Designing a minibinder against a Legionella HEPN AbiU2-like domain-containing protein

The target was a HEPN AbiU2-like domain-containing protein from Legionella, or possibly one domain of it.

Target sequence: MDKIKKYRRVALLCCHFSRNYAYYKAGWEKINDSKFNNKFWITVQNNFLDIAVMEWMKLFGSYSEHHHWKNILSDIEKFKIDMLKYCGLNEDEFDRLHNEIKKYRDEFVAHLDSKETMKIPIMTKAFKATKFYYRHIYEQLPKESSIGLPSNLQEHYNLSYSDAEKYYNVQ

Starting binder sequence: NEEERRRIREFLSNFARSIAFLAADFSGDDDDRLFEALFFKRQFLYEAFRYFGVDDDEVAAQFAEAMSAARR

Structure prediction before any mutation:
Amino acid sequence: MDKIKKYRRVALLCCHFSRNYAYYKAGWEKINDSKFNNKFWITVQNNFLDIAVMEWMKLFGSYSEHHHWKNILSDIEKFKIDMLKYCGLNEDEFDRLHNEIKKYRDEFVAHLDSKETMKIPIMTKAFKATKFYYRHIYEQLPKESSIGLPSNLQEHYNLSYSDAEKYYNVQ
Amino acid sequence: NEEERRRIREFLSNFARSIAFLAADFSGDDDDRLFEALFFKRQFLYEAFRYFGVDDDEVAAQFAEAMSAARR
């Protein structure tokens, strides 16, 4: 009953994260070359990261989060082992990554706009965790419930990245 | 040029959709500080659209539509 709706919301959250993360990453390549209003576009880019971090924390942050994999999935011990292998991380390394991302989120919440003093987390492995969670969810959705969802989250990221490159190059 | 404006609108409205989707999950007893931070991201979006000549009523309509879609 609610399981399919919960799975679909997790999948959508993963898609939102992947798009916003791609939009952020594309900015590193394109905004620096633009002579047109770099301050504005850097703010836009940073906001994509901030939103992506909030989305990731809904999926992997506190166990009180409704969409955290511990609250959604049945075989959580196997999922955790397989996810860590996919990320190339042991448990301590994943915990450190999680804490760095949480610290970033908490700091921008506390300061509301003090980005110059914050350490930006490296999100590469966070994206890997998201891809693993998405694949697990997507594979379990009935075909009729996966309408509109990408079958491959990496391809969704790649398309989003390509779109963002065009947007940052508006002259 | 109108085509460039249309592309920028789509780019920024994808940001709006993400904010709406998060806000739908933040309703209720969520940490007030996290909700306030999300609200400030929404205010930036109004400024960004104004920079490209889109009025606040149109942005509000986009958010209302995005909120309705996010709740389904």

All structures here were modeled, so every effect on binding is a prediction rather than a measurement.

The first mutant was R7K/D25M/R33E. In the starting binder, Arg7 lay against the target's Tyr167, Asp25 formed a salt bridge with its Arg9, and Arg33 only grazed its Val109. The mutant was predicted to bind better and became the best design so far. Met25 packed against the target's Arg9, Leu13 and His67, keeping a hydrogen bond to Arg9 through the backbone. Lys7 added contact with the target's Val170, while Glu33 sat near the like-charged Asp106. Nearby, binder Phe26 settled against target Leu13 and His67, and binder Asp31 paired with target Lys58. Nonpolar packing may have outweighed the lost salt bridge, though no mutation was tested alone.

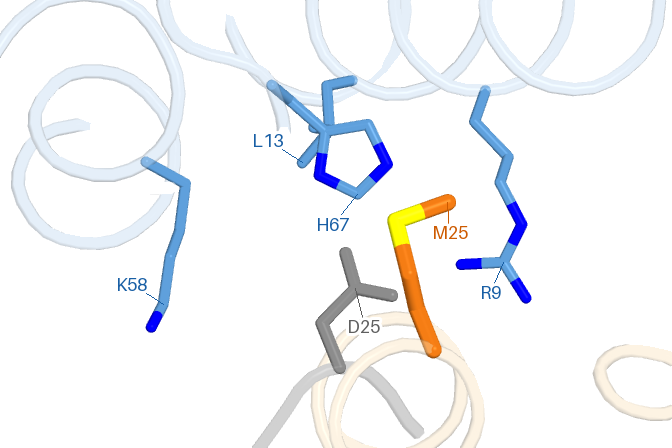
D25M is shown with target Arg9, Leu13, Lys58 and His67, with the old side chain in gray, the new one in orange and target residues in blue. Throughout, dashed lines are the polar contacts of just the one model drawn; the text counts only contacts that most of the models share.

F15L/S18W/K41R changed the middle of the interface. Phe15 had packed against the target's Asn47, Phe48 and Ile51, Ser18 had hydrogen-bonded to its His16, Arg19 and Asn20, and Lys41 had formed a salt bridge with its Asp50. Predicted binding was far worse, and the binder could not be placed reliably. A bulky tryptophan may not fit where serine did, although either other mutation could have contributed.

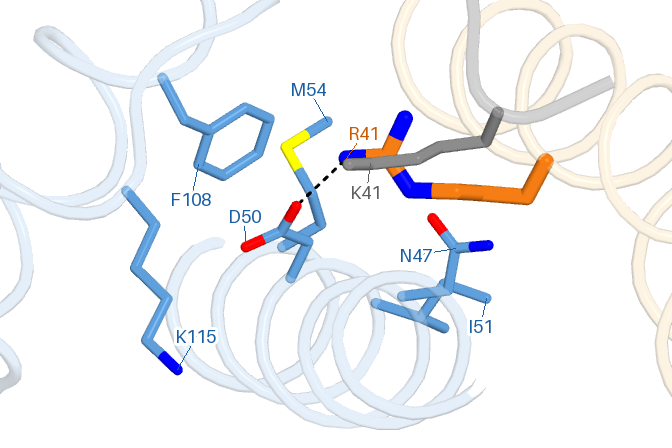
K41R is shown with target Asn47, Asp50, Ile51, Met54, Phe108 and Lys115.

L22N replaced a first-helix leucine that rested against the target's Glu55. This mutant was predicted to bind much worse. Asn22 gained a hydrogen bond to Glu55, but binder Phe26 lost its packing on target Leu13 and His67. The new bond probably did not repay the cost of tucking an amide into a site suited to leucine.

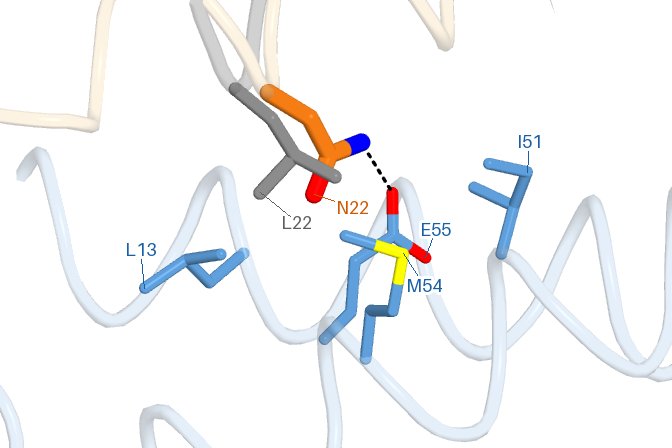
L22N is shown with target Leu13, Ile51, Met54 and Glu55.

Next came I8K/D29R/D31T/L34M. Ile8 had touched the target's Val170 and loop residue Asp29 had brushed its His66, while Asp31 formed a salt bridge with its Lys58 and Leu34 packed on that same lysine. The prediction was for far worse binding. Lys8 still reached Val170 and Arg29 met the target's Ser64, but Thr31 had no lasting partner and Met34 made only glancing contacts. Binder Phe26 again left target Leu13 and His67. Losing both grips on Lys58 may have loosened this end of the interface.

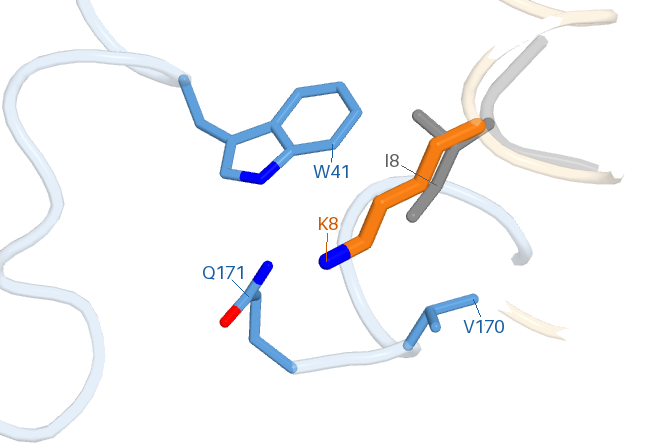
I8K is shown with target Trp41, Val170 and Gln171.

N14A/F15A/L22A/F52R altered both interface helices. Asn14 had hydrogen-bonded to the target's Arg19 and Tyr23, Phe15 had covered its Asn47, Phe48 and Ile51, Leu22 had met its Glu55, and Phe52 had lain against its Phe40 and Trp41. The mutant was predicted to bind far worse, with no dependable binding arrangement. The alanines presumably stripped away packing surface, and arginine brought a charge to an aromatic patch.

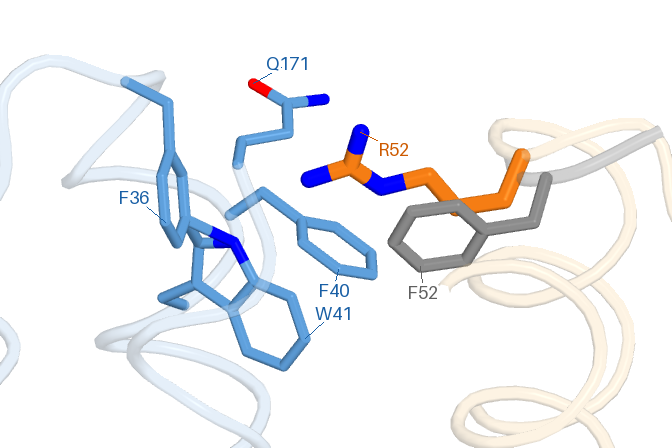
F52R is overlaid on the earlier design's pose, with target Phe36, Phe40, Trp41 and Gln171.

In E4D/M25F/F44L, the original Glu4 had touched the target's Val170, Met25 its Arg9, Leu13 and His67, and Phe44 its Thr43, Val44 and Asn47. Modeled binding was much worse. Asp4 kept its contact, and Phe25 kept its packing and added target Lys58, but lost the backbone hydrogen bond to Arg9. Leu44 hardly reached Asn47. Binder Asn14 and Ser18 also lost hydrogen bonds to target Arg19 and His16. The first helix may have shifted, but the contacts did not single out a cause.

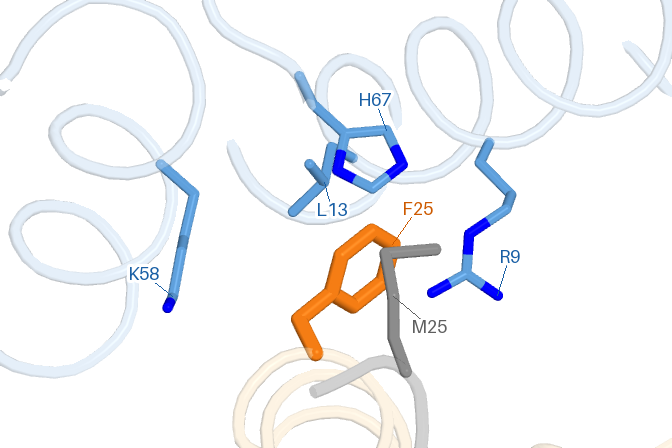
M25F is shown with target Arg9, Leu13, Lys58 and His67.

The next mutant was F11L/D29Y/F40R/F44S. Phe11 had sat among the target's Tyr23, Trp41, Phe48, Ala164, Tyr167 and Tyr168. Asp29 had skimmed target His66, binder Phe40 had packed on target Leu112, and Phe44 on target Thr43, Val44 and Asn47. Predicted binding was better, making this the best design so far. Leu11 stayed in the aromatic pocket and now touched the target's Phe40 and Val44. Tyr29 packed on target Arg9 and His66 and hydrogen-bonded to Arg9. Arg40 bonded to the backbone of target Val109, and Ser44 to target Asn47.

These new polar bonds may have made up for the lost aromatic rings, though the credit could not be divided. Binder Asn14 and Ser18 lost the same bonds as in the previous mutant, so those losses alone were unlikely to explain its result.

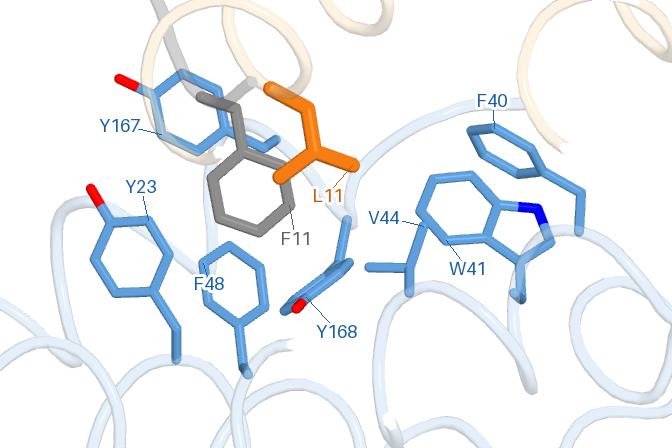
F11L is shown with target Tyr23, Phe40, Trp41, Val44, Phe48, Tyr167 and Tyr168.

F26L exchanged a ring near the end of the first helix that packed against the target's Leu13, Lys58 and His67. The mutant was predicted to bind far worse. Leu26 managed only a light touch on Lys58, and binder Met25 and Tyr29 both lost their hydrogen bonds to target Arg9. The broad phenyl ring probably filled this site and steadied its neighbors in a way that leucine could not.

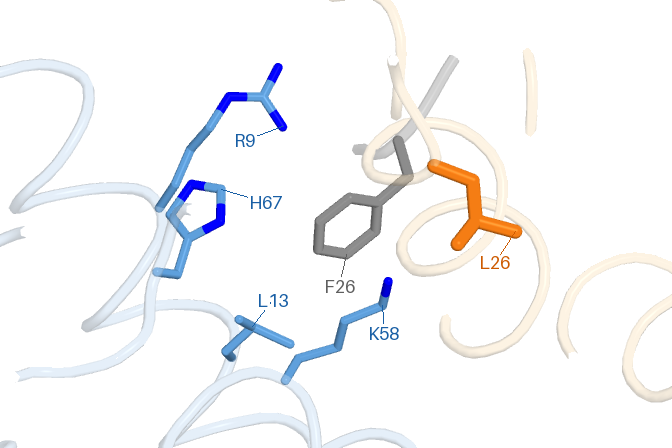
F26L is shown with target Arg9, Leu13, Lys58 and His67.

A48L changed a second-helix alanine that touched the target's Phe40 and Thr43. This mutant was predicted to bind better and took over as the best design so far. Leu48 kept both contacts and extended to target Val44, while binder Leu11 picked up target Tyr23. The larger side chain likely filled space that alanine had left open over a mostly nonpolar surface.

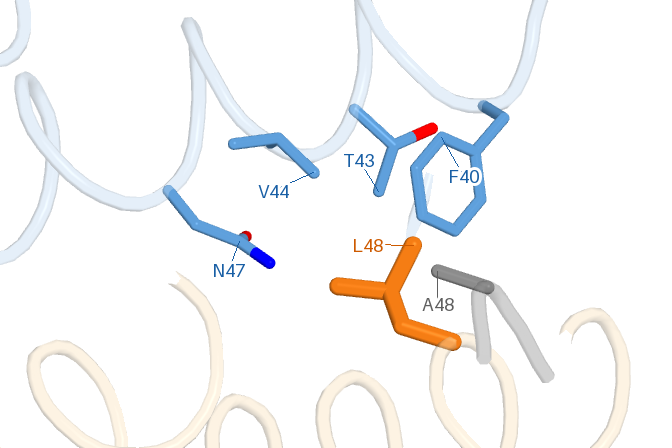
A48L is shown with target Phe40, Thr43, Val44 and Asn47.

F52R was then tried alone, on a design in which Phe52 no longer made a persistent contact with the target. Binding was predicted to be far worse, and no trustworthy complex emerged. The contacts did not explain this. Phe52 may have supported the binder's own fold, or arginine may have been unwelcome near the target's aromatic patch. Either could also have contributed to the earlier result with this mutation.

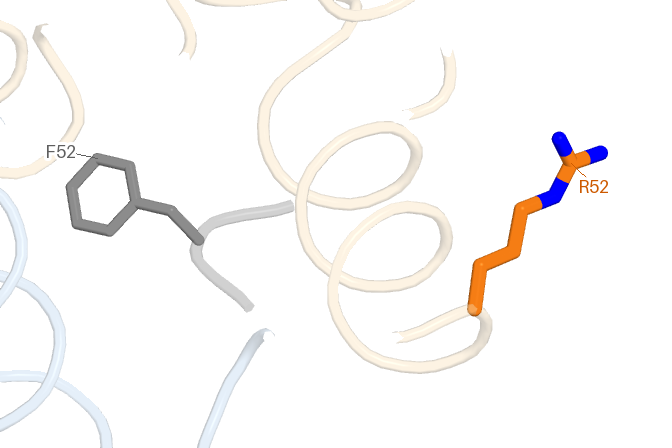
F52R is overlaid on the earlier design's pose, with no target residue close enough to be drawn.

In E10Q/L34E/K41H, the outgoing Glu10 had hydrogen-bonded to the target's Tyr167 and Leu34 had packed on its Lys58. Lys41 had bonded to its Asn47 and formed a salt bridge with its Asp50. The model predicted much worse binding. Gln10 lost hold of the target. Glu34 gained salt bridges to target Lys58 and Arg105, but lay near the like-charged Glu65. His41 packed more widely, yet kept only a hydrogen bond to Asp50 in place of the salt bridge. The new contacts apparently did not compensate for those given up.

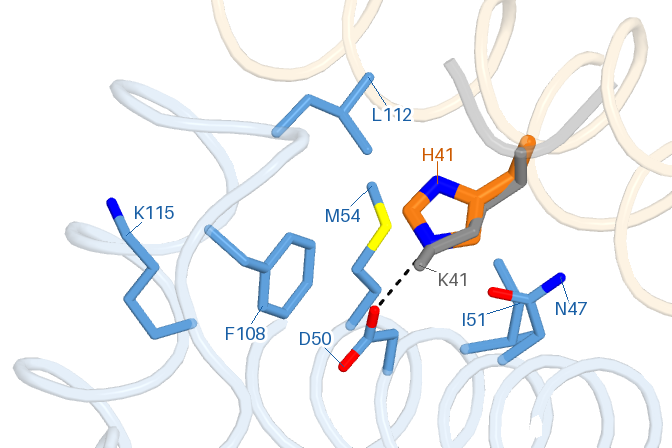
K41H is shown with target Asn47, Asp50, Ile51, Met54, Phe108, Leu112 and Lys115.

I8L/F21M/L48R followed. Ile8 had rested on the target's Phe40 and Trp41, Phe21 on its Leu12, Leu13 and His16, and Leu48 on its Phe40, Thr43 and Val44. The mutant was predicted to bind far worse, and its position on the target was uncertain. Arginine on the nonpolar patch where leucine had helped was a plausible cause, as was the loss of the ring at position 21.

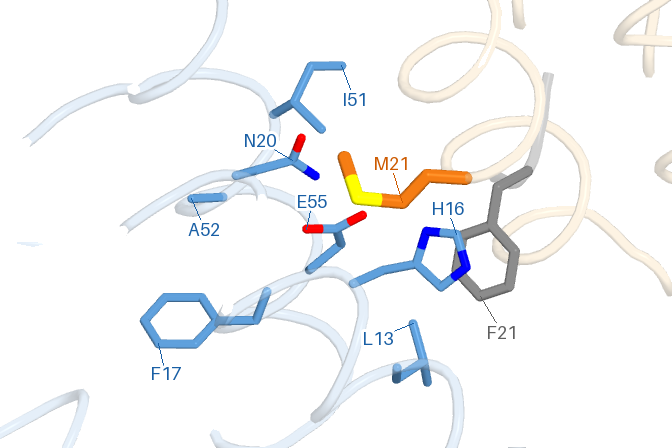
F21M is overlaid on the earlier design's pose, with target Leu13, His16, Phe17, Asn20, Ile51, Ala52 and Glu55.

E10K reversed the charge of the glutamate that packed against and hydrogen-bonded to the target's Tyr167. Far worse binding was predicted, with no well-defined complex. Lysine cannot accept a hydrogen bond from the tyrosine hydroxyl. Since glutamine had also lost this contact, the carboxylate itself may have mattered.

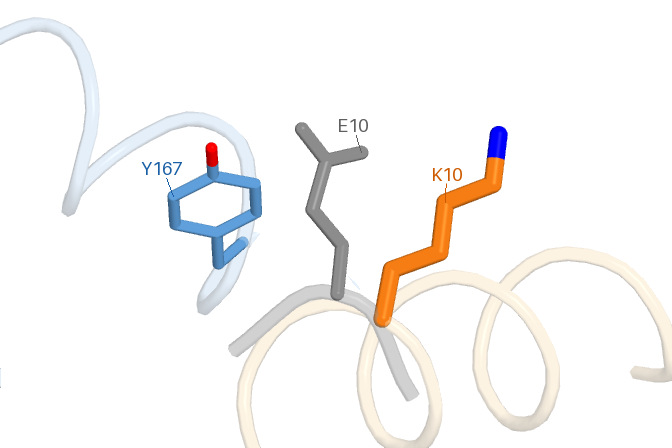
E10K is overlaid on the earlier design's pose, with target Tyr167.

S18G removed the side chain that hydrogen-bonded to the target's Asn20. This mutant was predicted to bind much worse, and it found no reliable placement. Glycine both gives up the hydroxyl and tends to destabilize a helix. Together with the earlier tryptophan mutant, this suggested a site suited to a small polar residue.

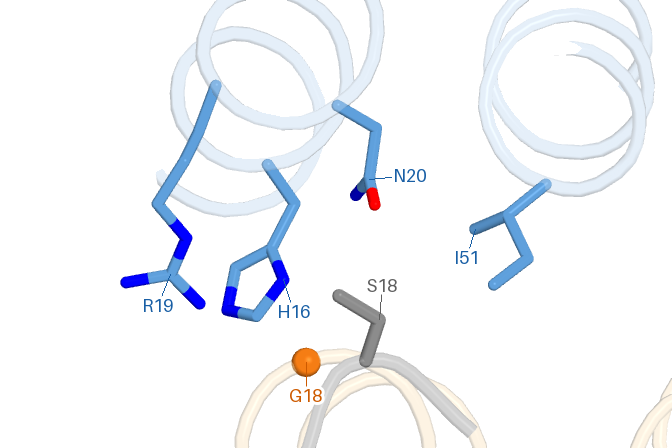
S18G is shown with target His16, Arg19, Asn20 and Ile51.

Then came F15Y/M25I/Y29A. Phe15 had packed on the target's Asn47, Phe48 and Ile51, Met25 on its Arg9, Leu12 and Leu13, and Tyr29 on its Arg9 and His66. Binding came out far worse in the prediction. Tyr15 kept the same partners and Ile25 shifted from Leu12 toward target Lys58 and His67, while Ala29 had no stable contact. Both positions 25 and 29 lost their hydrogen bonds to Arg9. That weaker hold was a possible cause, as was burying a hydroxyl at position 15.

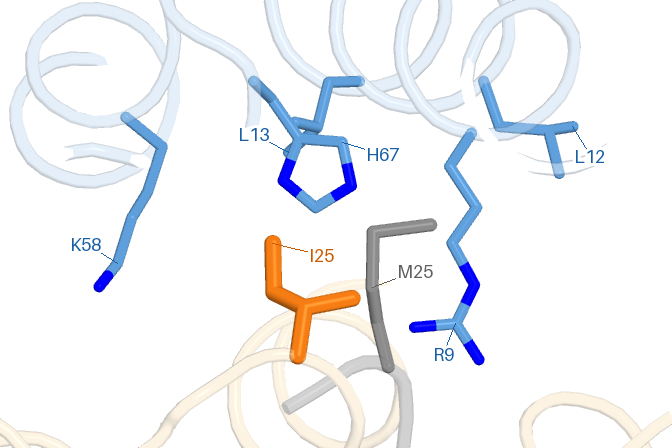
M25I is shown with target Arg9, Leu12, Leu13, Lys58 and His67.

E10Q/F15A/S18G/F21D ran along the first helix. Glu10 and Ser18 had hydrogen-bonded to the target's Tyr167 and Asn20, respectively, while Phe15 had packed around its Phe48 and Phe21 against its Leu12, Leu13 and His16. The mutant was predicted to bind far worse and had no convincing docked position. S18G had been damaging enough alone, and removing both rings, with a charge placed against leucines, probably added to the harm.

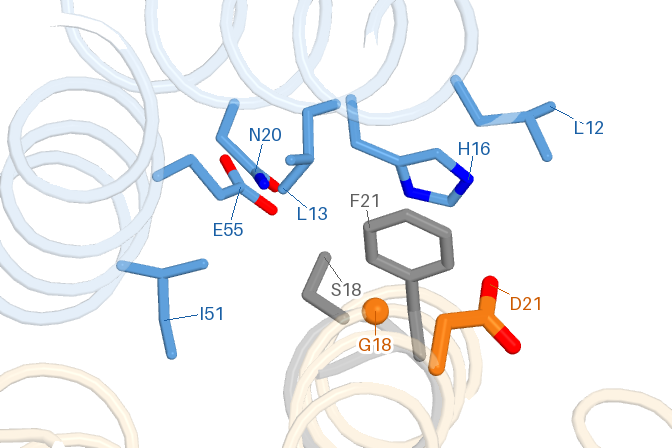
F21D and S18G are overlaid on the earlier design's pose, with target Leu12, Leu13, His16, Asn20, Ile51 and Glu55.

In L12E/F26Y/L34H/L38Y, binder Leu12 had only brushed the target's Phe40 and Val44. Phe26 had packed on target Leu13, Lys58 and His67, Leu34 on Lys58, and Leu38 on Met54. Predicted binding was much worse, and the complex could not be modeled with confidence. Each replacement was more polar than the original, which may have disturbed the interface or the packing between the binder's helices.

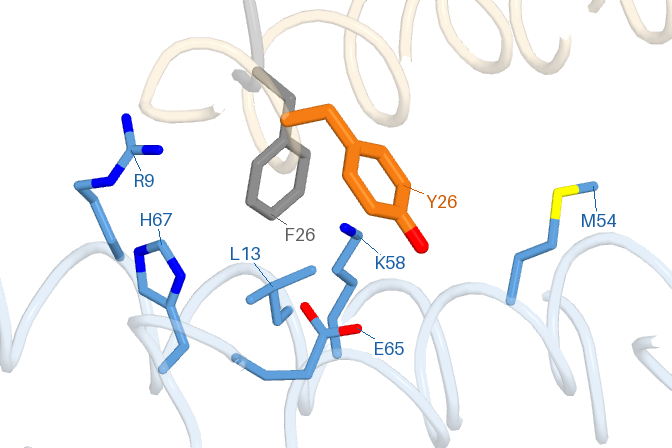
F26Y is overlaid on the earlier design's pose, with target Arg9, Leu13, Met54, Lys58, Glu65 and His67.

The best design overall was the A48L mutant, which carried R7K/F11L/D25M/D29Y/R33E/F40R/F44S/A48L relative to the start. It was predicted to bind far better than the starting binder, with a confidently modeled interface.

Final binder sequence: NEEERRKIRELLSNFARSIAFLAAMFSGYDDDELFEALFRKRQSLYELFRYFGVDDDEVAAQFAEAMSAARR

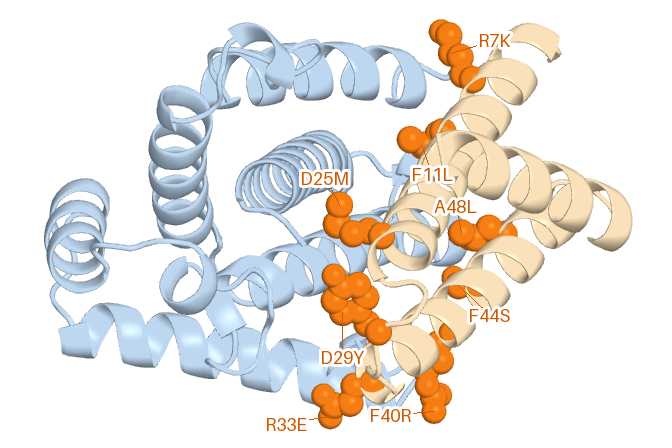
The whole final complex is shown with the target in pale blue, the binder in pale orange and the side chains that differ from the start as orange spheres.

The predictions favored a binder that laid two helices against this target, with nonpolar packing punctuated by specific polar bonds. Single mutations gave the clearest evidence. They favored Phe26 against the target's Leu13, Lys58 and His67, Leu22 beside its Ile51 and Glu55, and Leu48 over its Phe40, Thr43 and Val44. They also supported Glu10 for the bond to target Tyr167, Ser18 for the bond to target Asn20, and keeping Phe52 despite its lack of steady contact.

Evidence from combined mutations was less certain. It favored Leu11 in the target's aromatic pocket, Phe15 on its Phe48 and Ile51, Phe21 on its Leu12 and Leu13, and Met25 and Tyr29 around its Arg9. In the loop and second helix, it favored Asp31 and Leu34 at target Lys58, Arg40 at the target's Val109 backbone, Lys41 paired with target Asp50, and Ser44 bonded to target Asn47.

The predictions argued against shrinking the rings at binder positions 15, 21 and 26, putting glycine or a bulky residue at 18, or changing the acid at 10. They also disfavored polar or charged replacements at 22, 48 and 52. An added hydrogen bond or salt bridge was no guarantee of better predicted binding when it replaced a well-packed leucine.